Side-chain replacements in a minibinder against phosphohistidine phosphatase

The starting design is an 80-residue helical minibinder that sits against a patch of helices and loops on a phosphohistidine phosphatase from Pseudomonadota.

Target sequence: MPVSFRRLFLLRHAEAGRPPGTGDHERPLSEQGRDDAASMGVYMAQAGLLPQMALVSTATRTRSTWELVQKALPQLVPALFEGRIYESTPEAILAAIRTTAAEHESLIVVGHNPGMHRLALHLIGRADRNAFARLHSDYPPGSLAVIDFEVDAWTGITEHGGTLERFATPASQSD

Starting binder sequence: MTAEELYREIYRFEDYEEFKKVLDENPELLEKYYKGDLDEFISYLWINWMAQGFAGEFSSEEDFEKSMKAFLKNLEKQLQ

Predicted complex (target, then binder):
Amino acid sequence: MPVSFRRLFLLRHAEAGRPPGTGDHERPLSEQGRDDAASMGVYMAQAGLLPQMALVSTATRTRSTWELVQKALPQLVPALFEGRIYESTPEAILAAIRTTAAEHESLIVVGHNPGMHRLALHLIGRADRNAFARLHSDYPPGSLAVIDFEVDAWTGITEHGGTLERFATPASQSD
Amino acid sequence: MTAEELYREIYRFEDYEEFKKVLDENPELLEKYYKGDLDEFISYLWINWMAQGFAGEFSSEEDFEKSMKAFLKNLEKQLQ
């Protein structure tokens, strides 16, 4: 009778700058990006959106976003830093998700667009239409999609198999 | 089956599995427009239908054909 749930958090890194002489991988967050990431962490803690494991792209901007979010969460979340999801395809991000141990019932991925945006669109098969339309039209830096799956392992998630629980942006943190 | 009849069947569903089931049962309606992987085509149709946010955009054969042509145009662009 009980059905296992897996909760996937897809977080696009917050706004980044490009100081002269900085390569793409090492672009830092802007001042606004740091504020947005910290606010998202507070929002997640207050809403009970608590990942058990994190997969974070190796880029400075994704690591910094995660650091600021983690700081606001009530417990330390184990993280793996994955070069494979640095500016990668939806397929590569999904492959990384599927390697997550089944004991972790919730997982946050901190990554980049367009891969994160495209992946979210292809994982959702049930949603409030207004929330889906917002996600489809824009996935700004620092935005969070929460997608729930009725599966007992991360290897079991399928295209359009998830339910969009909410889509929150720095400008709006309730959908 | 007409585009209007298809619209009435699929716009009732807020669930991809139900949406896909109707299209899988009527592949001839899609094969006119797309010769590749129909599962991929159905996925893009789902995304477009959910994203529109307005009832009635697939209320006629004209609306259905416009959506198919737009999809094919975008897919061809991505394949180049």

All structures here are modeled, and every effect on binding is computed, not measured. Residues numbered above 120 belong to the target; all others named, and every replacement, belong to the binder.

Helix 4 of the binder supplies most of the contacts. S43 hydrogen-bonds to H122, E159 and H160, while Y44 rests on H122. W46 hydrogen-bonds to the I124 backbone and lies against G125 and H160. I47 nestles among L121, H122, F132 and H160, the W49 backbone bonds to R129, M50 meets A127, R129 and F132, and A51 touches F132 and H136. Outside this helix, D15 forms a salt bridge with R126, and Y16 leans on G125 and H160, pairing its backbone with that of G125.

1. Should D to M at position 15, with S to Q at position 43, go into the affinity-maturation round? No; the pair is predicted to undermine binding severely, and the starting design remains the running best. The variant has no reliable modeled placement. Methionine cannot keep the loop's salt bridge to R126, and glutamine may be too long for serine's hydrogen-bonding niche, but either could be responsible.

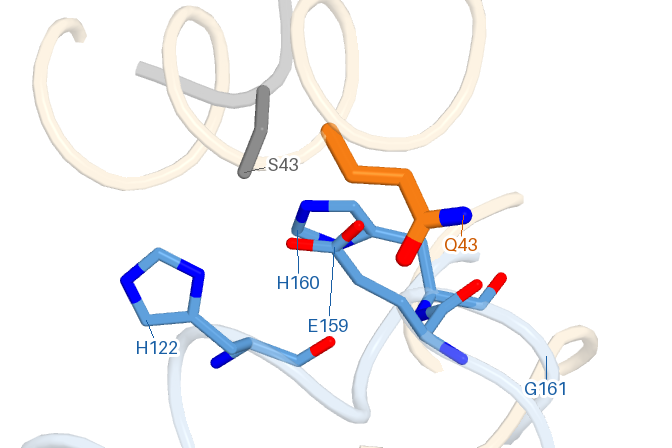
S to Q at position 43, overlaid on the earlier design's pose, with the old side chain gray, the new one orange and target H122, E159, H160 and G161 blue. Only one of the repeated predictions is pictured each time, with dashes for its possible hydrogen bonds; a bond that most other predictions lack is treated as absent in the text.

2. Where does the combination of Y to W at position 11, S to H at position 43 and W to H at position 46 belong: stronger binder, weaker binder or no change? A far weaker binder, by prediction, so it is dropped. Y11 in helix 1 only grazes R129, whereas S43 and W46 both hydrogen-bond to the target. That makes the histidines the likelier culprits, though there is no dependable structure to check.

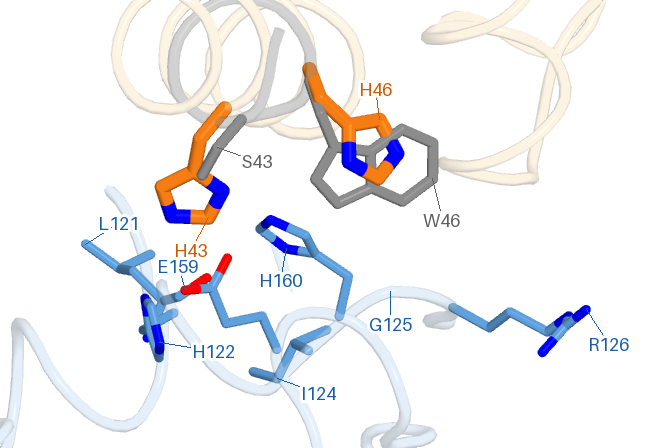
S to H at position 43 and W to H at position 46, with target H122, I124, G125, E159 and H160.

3. Does F to I at position 13 damage the interface? No, it is predicted to benefit binding, and this variant becomes the running best. F13 has no lasting contact with the target, while I13 hydrogen-bonds to R129 through its backbone. Since the side chain does not make that bond, the smaller, branched residue may help by changing how its loop settles.

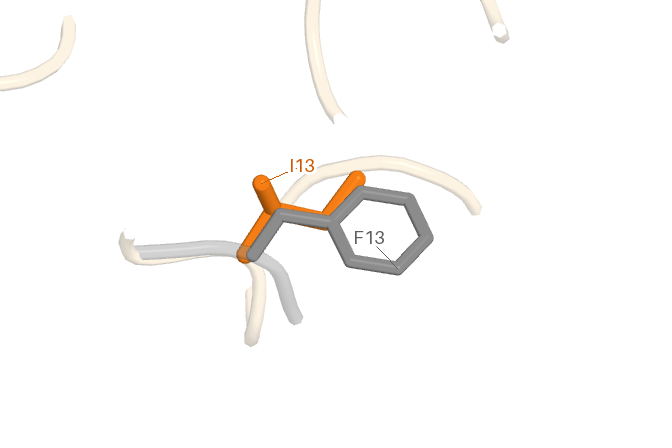
F to I at position 13, with no target residue near enough to draw.

4. Do W to F at position 46 and A to G at position 51 do anything to binding at all? Not really; the computed effect is neutral, and neither is kept. Phenylalanine still covers G125 and H160 but lacks the ring NH that bonds to I124, and glycine only skims F132, A133 and H136. The S43 bond to H122 and the I47 contact with F132 disappear. E14 gains a bond to the R129 backbone but nears the like-charged D128. Gains and losses may cancel.

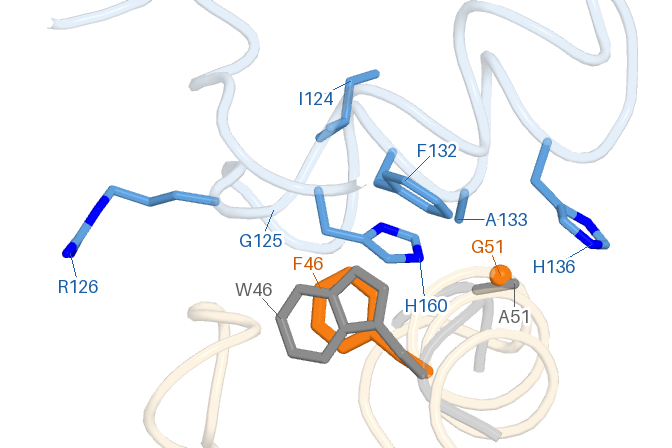
W to F at position 46 and A to G at position 51, with target I124, G125, F132, H136 and H160.

5. Are W to Y at position 49 and L to M at position 75 worth including in affinity maturation? They are optional; predicted binding is about the same, and the running best stands. Tyrosine keeps tryptophan's backbone bond and packing with R129 and adds another hydrogen bond to it, perhaps offset by S43 losing its bond to H122. Position 75, in helix 5, has no steady target contact either way.

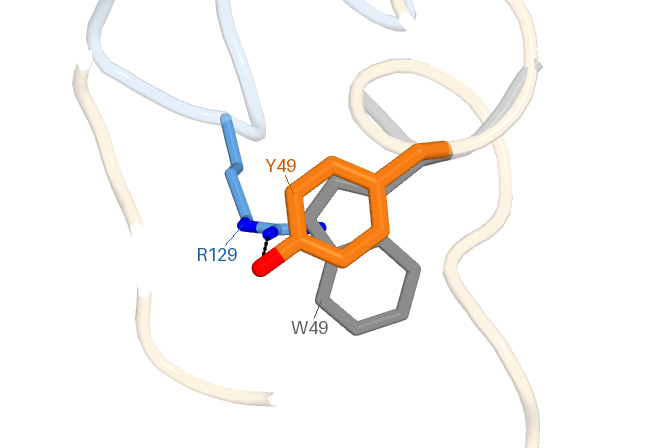
W to Y at position 49, beside target R129.

6. Stronger, weaker or unchanged: which describes W to H at position 46 with A to Q at position 55? Much weaker in the prediction, and the pair is discarded. No convincing complex emerges. A55 lies in a loop without steady target contact, so suspicion falls on position 46, where a small polar ring may cover G125 and H160 less well than tryptophan or phenylalanine. The step does not isolate it.

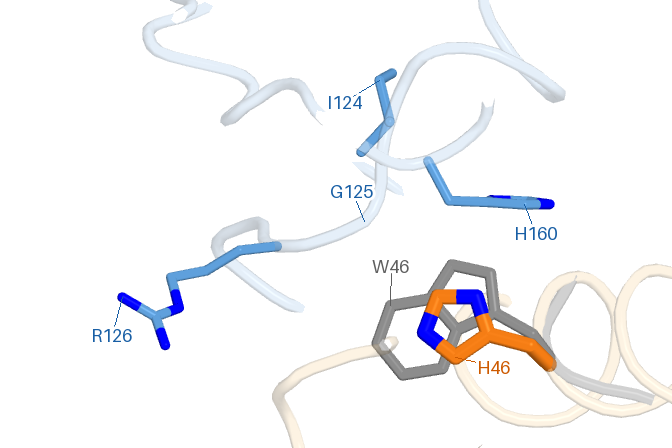
W to H at position 46, near target I124, G125, R126 and H160.

7. Does M to W at position 50 harm the interface? Yes, binding is expected to suffer, so methionine stays. Its flexible chain fits against A127, R129 and F132, whereas tryptophan makes only a backbone bond to R129. D15 also loses its packing against R126, S43 its bond to H122, and I47 its contact with F132. The rigid double ring seems too bulky here and may displace its neighbors.

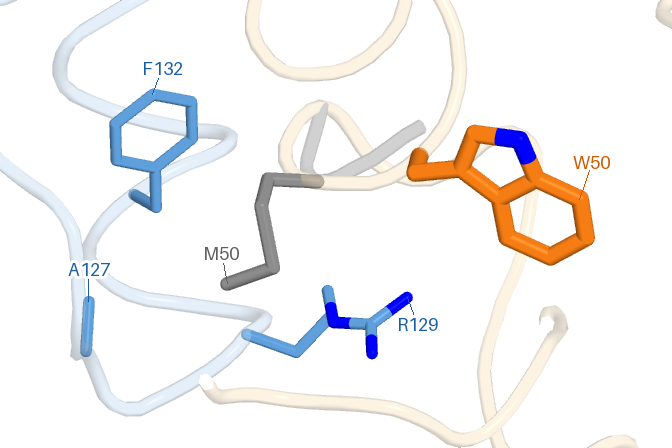
M to W at position 50, among target A127, R129 and F132.

8. Does E to N at position 14 make any difference to binding? Not really; it is modeled as neutral and is not carried forward. Both loop residues merely brush G125, R126 and A127, with asparagine also grazing R129. I47 loses contact with F132 and M50 with A127, at no evident net cost. The charge at position 14 appears dispensable in this design.

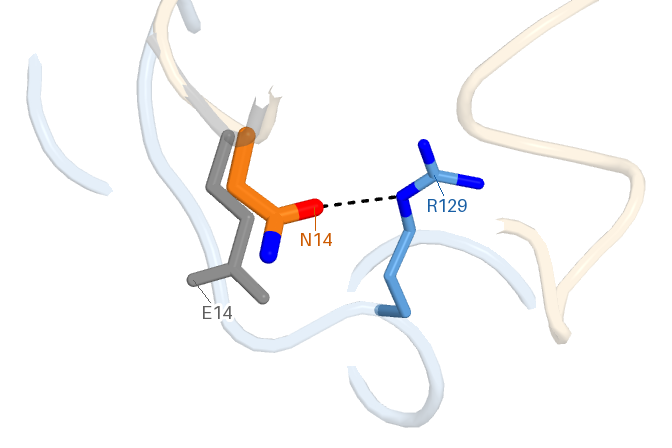
E to N at position 14, beside target R129.

9. Should Y to N at position 16 and S to R at position 43 advance? No; they greatly reduce predicted binding, and the running best is unchanged. The variant finds no trustworthy position on the target. Asparagine removes the helix 2 ring lying against G125 and H160, while arginine puts a long, charged chain where serine fits beside H122, E159 and H160. Either could explain the loss.

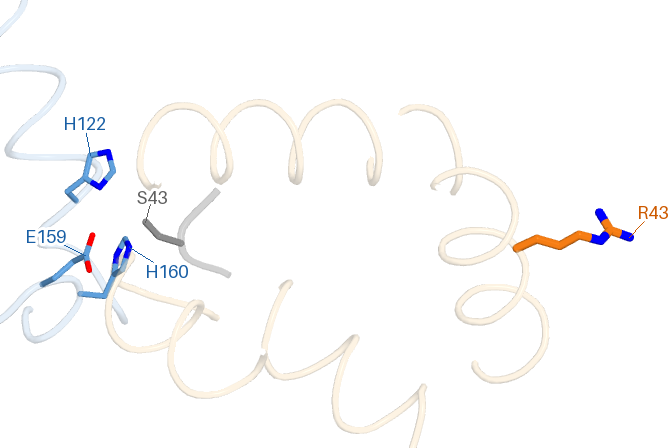
S to R at position 43, overlaid on the earlier design's pose, with target H122, E159 and H160.

10. Which bin takes W to F at position 49 with F to P at position 54: stronger, weaker or no change? Stronger, as computed, and both enter the running best. F49 keeps the same backbone bond and packing with R129, consistent with a single ring being enough beside this arginine. P54 lightly touches N130 as well as the R129 that F54 grazes. Proline may stiffen the loop, but these small contact changes neither explain the gain nor assign the credit.

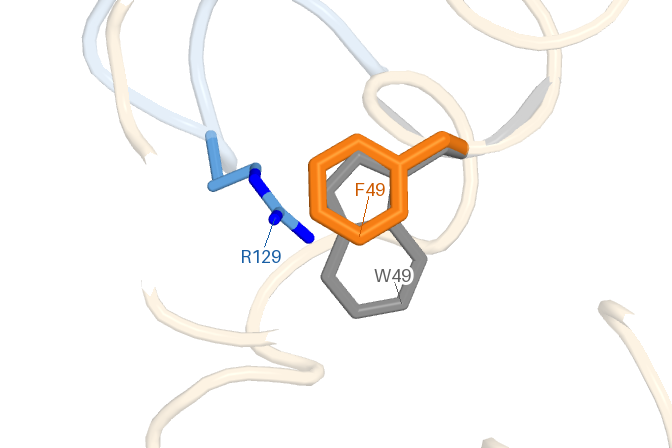
W to F at position 49, beside target R129.

11. Would I to W at position 13 damage the interface? Yes, predicted binding suffers, and isoleucine is retained. In the running best I13 now only skims R129, as does the tryptophan. The difference appears at W46, which gains packing against I124 and F132 but loses its hydrogen bond to the I124 backbone. Together with step 3, this suggests that an aromatic residue here indirectly worsens the fit.

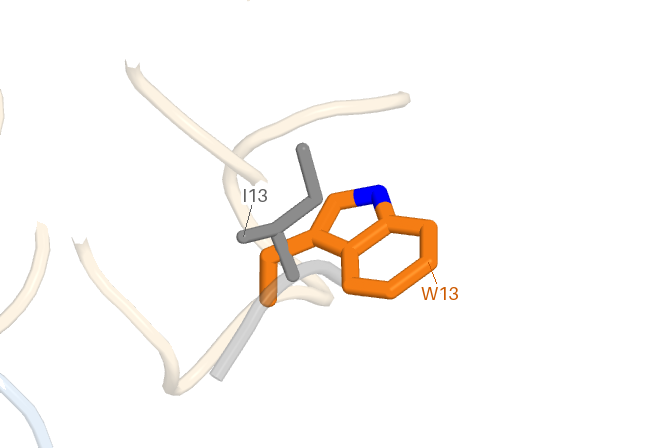
I to W at position 13, with no target residue close enough to show.

12. Do W to L at position 46 and F to Q at position 49 affect binding at all? Yes, they are predicted to weaken it sharply and are left behind. The complex can no longer be modeled with confidence. Two flat rings vanish together, one against G125 and H160 and one against R129. Leucine and glutamine may be poor substitutes for those surfaces, though their separate effects are unknown.

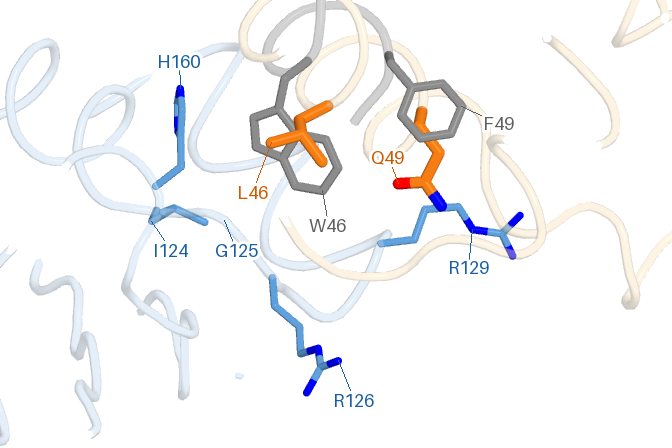
W to L at position 46 and F to Q at position 49, with target I124, G125, R129 and H160.

13. Should affinity maturation take up D to N at position 15, I to Q at position 47 and F to Y at position 49? No; the trio lowers computed binding and is set aside. N15 touches R126 but lacks the charge for a salt bridge. Polar Q47 keeps F132 while losing isoleucine's contacts with L121, H122 and H160. Y49 retains the backbone bond to R129 without the packing. Since tyrosine is tolerated in step 5, the other two replacements are the stronger suspects.

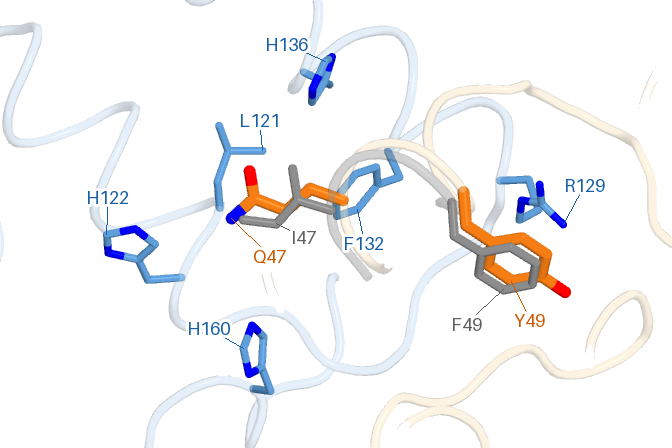
I to Q at position 47 and F to Y at position 49, with target L121, H122, R129, F132 and H160.

14. Does Y to S at position 16 give a stronger binder, a weaker one or no change? A far weaker one, by prediction, so tyrosine stays. Serine keeps the backbone pairing and contact with G125, even adding a hydrogen bond, but no longer reaches H160. W46 loses its bond to I124, and I47 leaves L121 and H122. Y11 gains a backbone bond to R129, while E14 presses against the like-charged D128. The ring apparently helps seat the wider interface in a way the new bonds cannot.

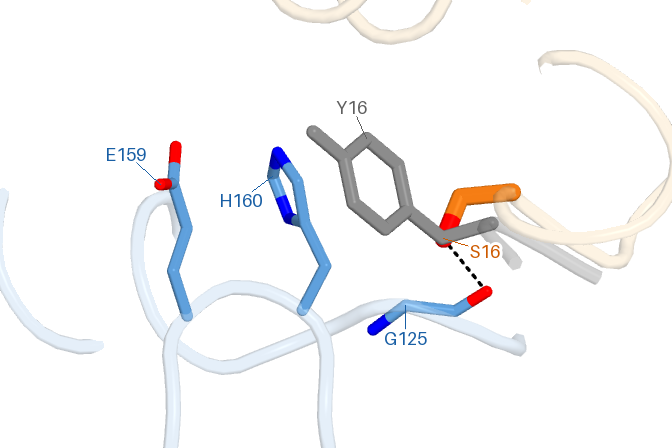
Y to S at position 16, near target G125, E159 and H160.

15. Do W to F at position 46, A to G at position 51 and L to I at position 72 hurt the interface? No, they are expected to benefit binding, and all three are kept. F46 again covers G125 and H160 without the I124 bond, and G51 reduces alanine's packing to a light touch. E14 now rests against R129. Neither residue at position 72, in helix 5, steadily contacts the target. The first two replacements are neutral in step 4, so the gain may involve I72 or the changes from step 10; the contacts do not settle which.

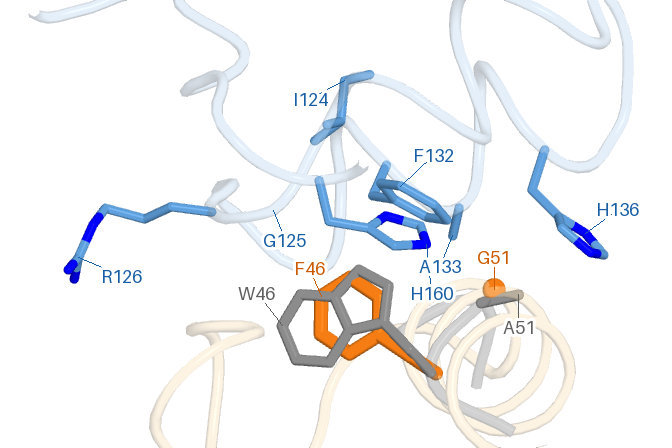
W to F at position 46 and A to G at position 51, with target G125, F132, A133, H136 and H160.

The design from step 15 is the best overall, with a confidently modeled interface and far better predicted binding than the start. It carries F to I at position 13, W to F at positions 46 and 49, A to G at position 51, F to P at position 54 and L to I at position 72.

Final binder sequence: MTAEELYREIYRIEDYEEFKKVLDENPELLEKYYKGDLDEFISYLFINFMGQGPAGEFSSEEDFEKSMKAFIKNLEKQLQ

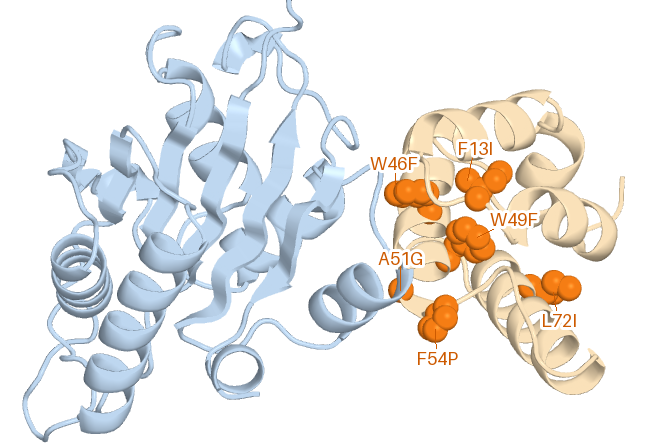
The whole final complex, with the target pale blue, the binder pale orange and side chains that differ from the start as orange spheres.

Against this target, the predictions favor aromatic rings over G125 and H160: tyrosine at binder position 16, and phenylalanine or tryptophan at 46. They favor flexible methionine at 50 against A127, R129 and F132, and isoleucine over an aromatic residue at 13. Less directly, since the evidence comes from combined replacements, they favor an acid at 15 for R126, a small hydrogen-bonding serine at 43 for E159 and H160, a branched hydrophobic residue at 47 for L121 and H122, and a ring at 49 for R129. That arginine is also held by the binder's backbone at 49, 50 and 53, with P54 resting on neighboring N130.

The clearest things to avoid are losing the ring at 16 and placing tryptophan at 13 or 50. The predictions also disfavor combinations that enlarge 43, put histidine or leucine at 46, remove the charge at 15, or bring glutamine to 47 or 49. On this surface, they tend to reward keeping a close fit more than adding a hydrogen bond.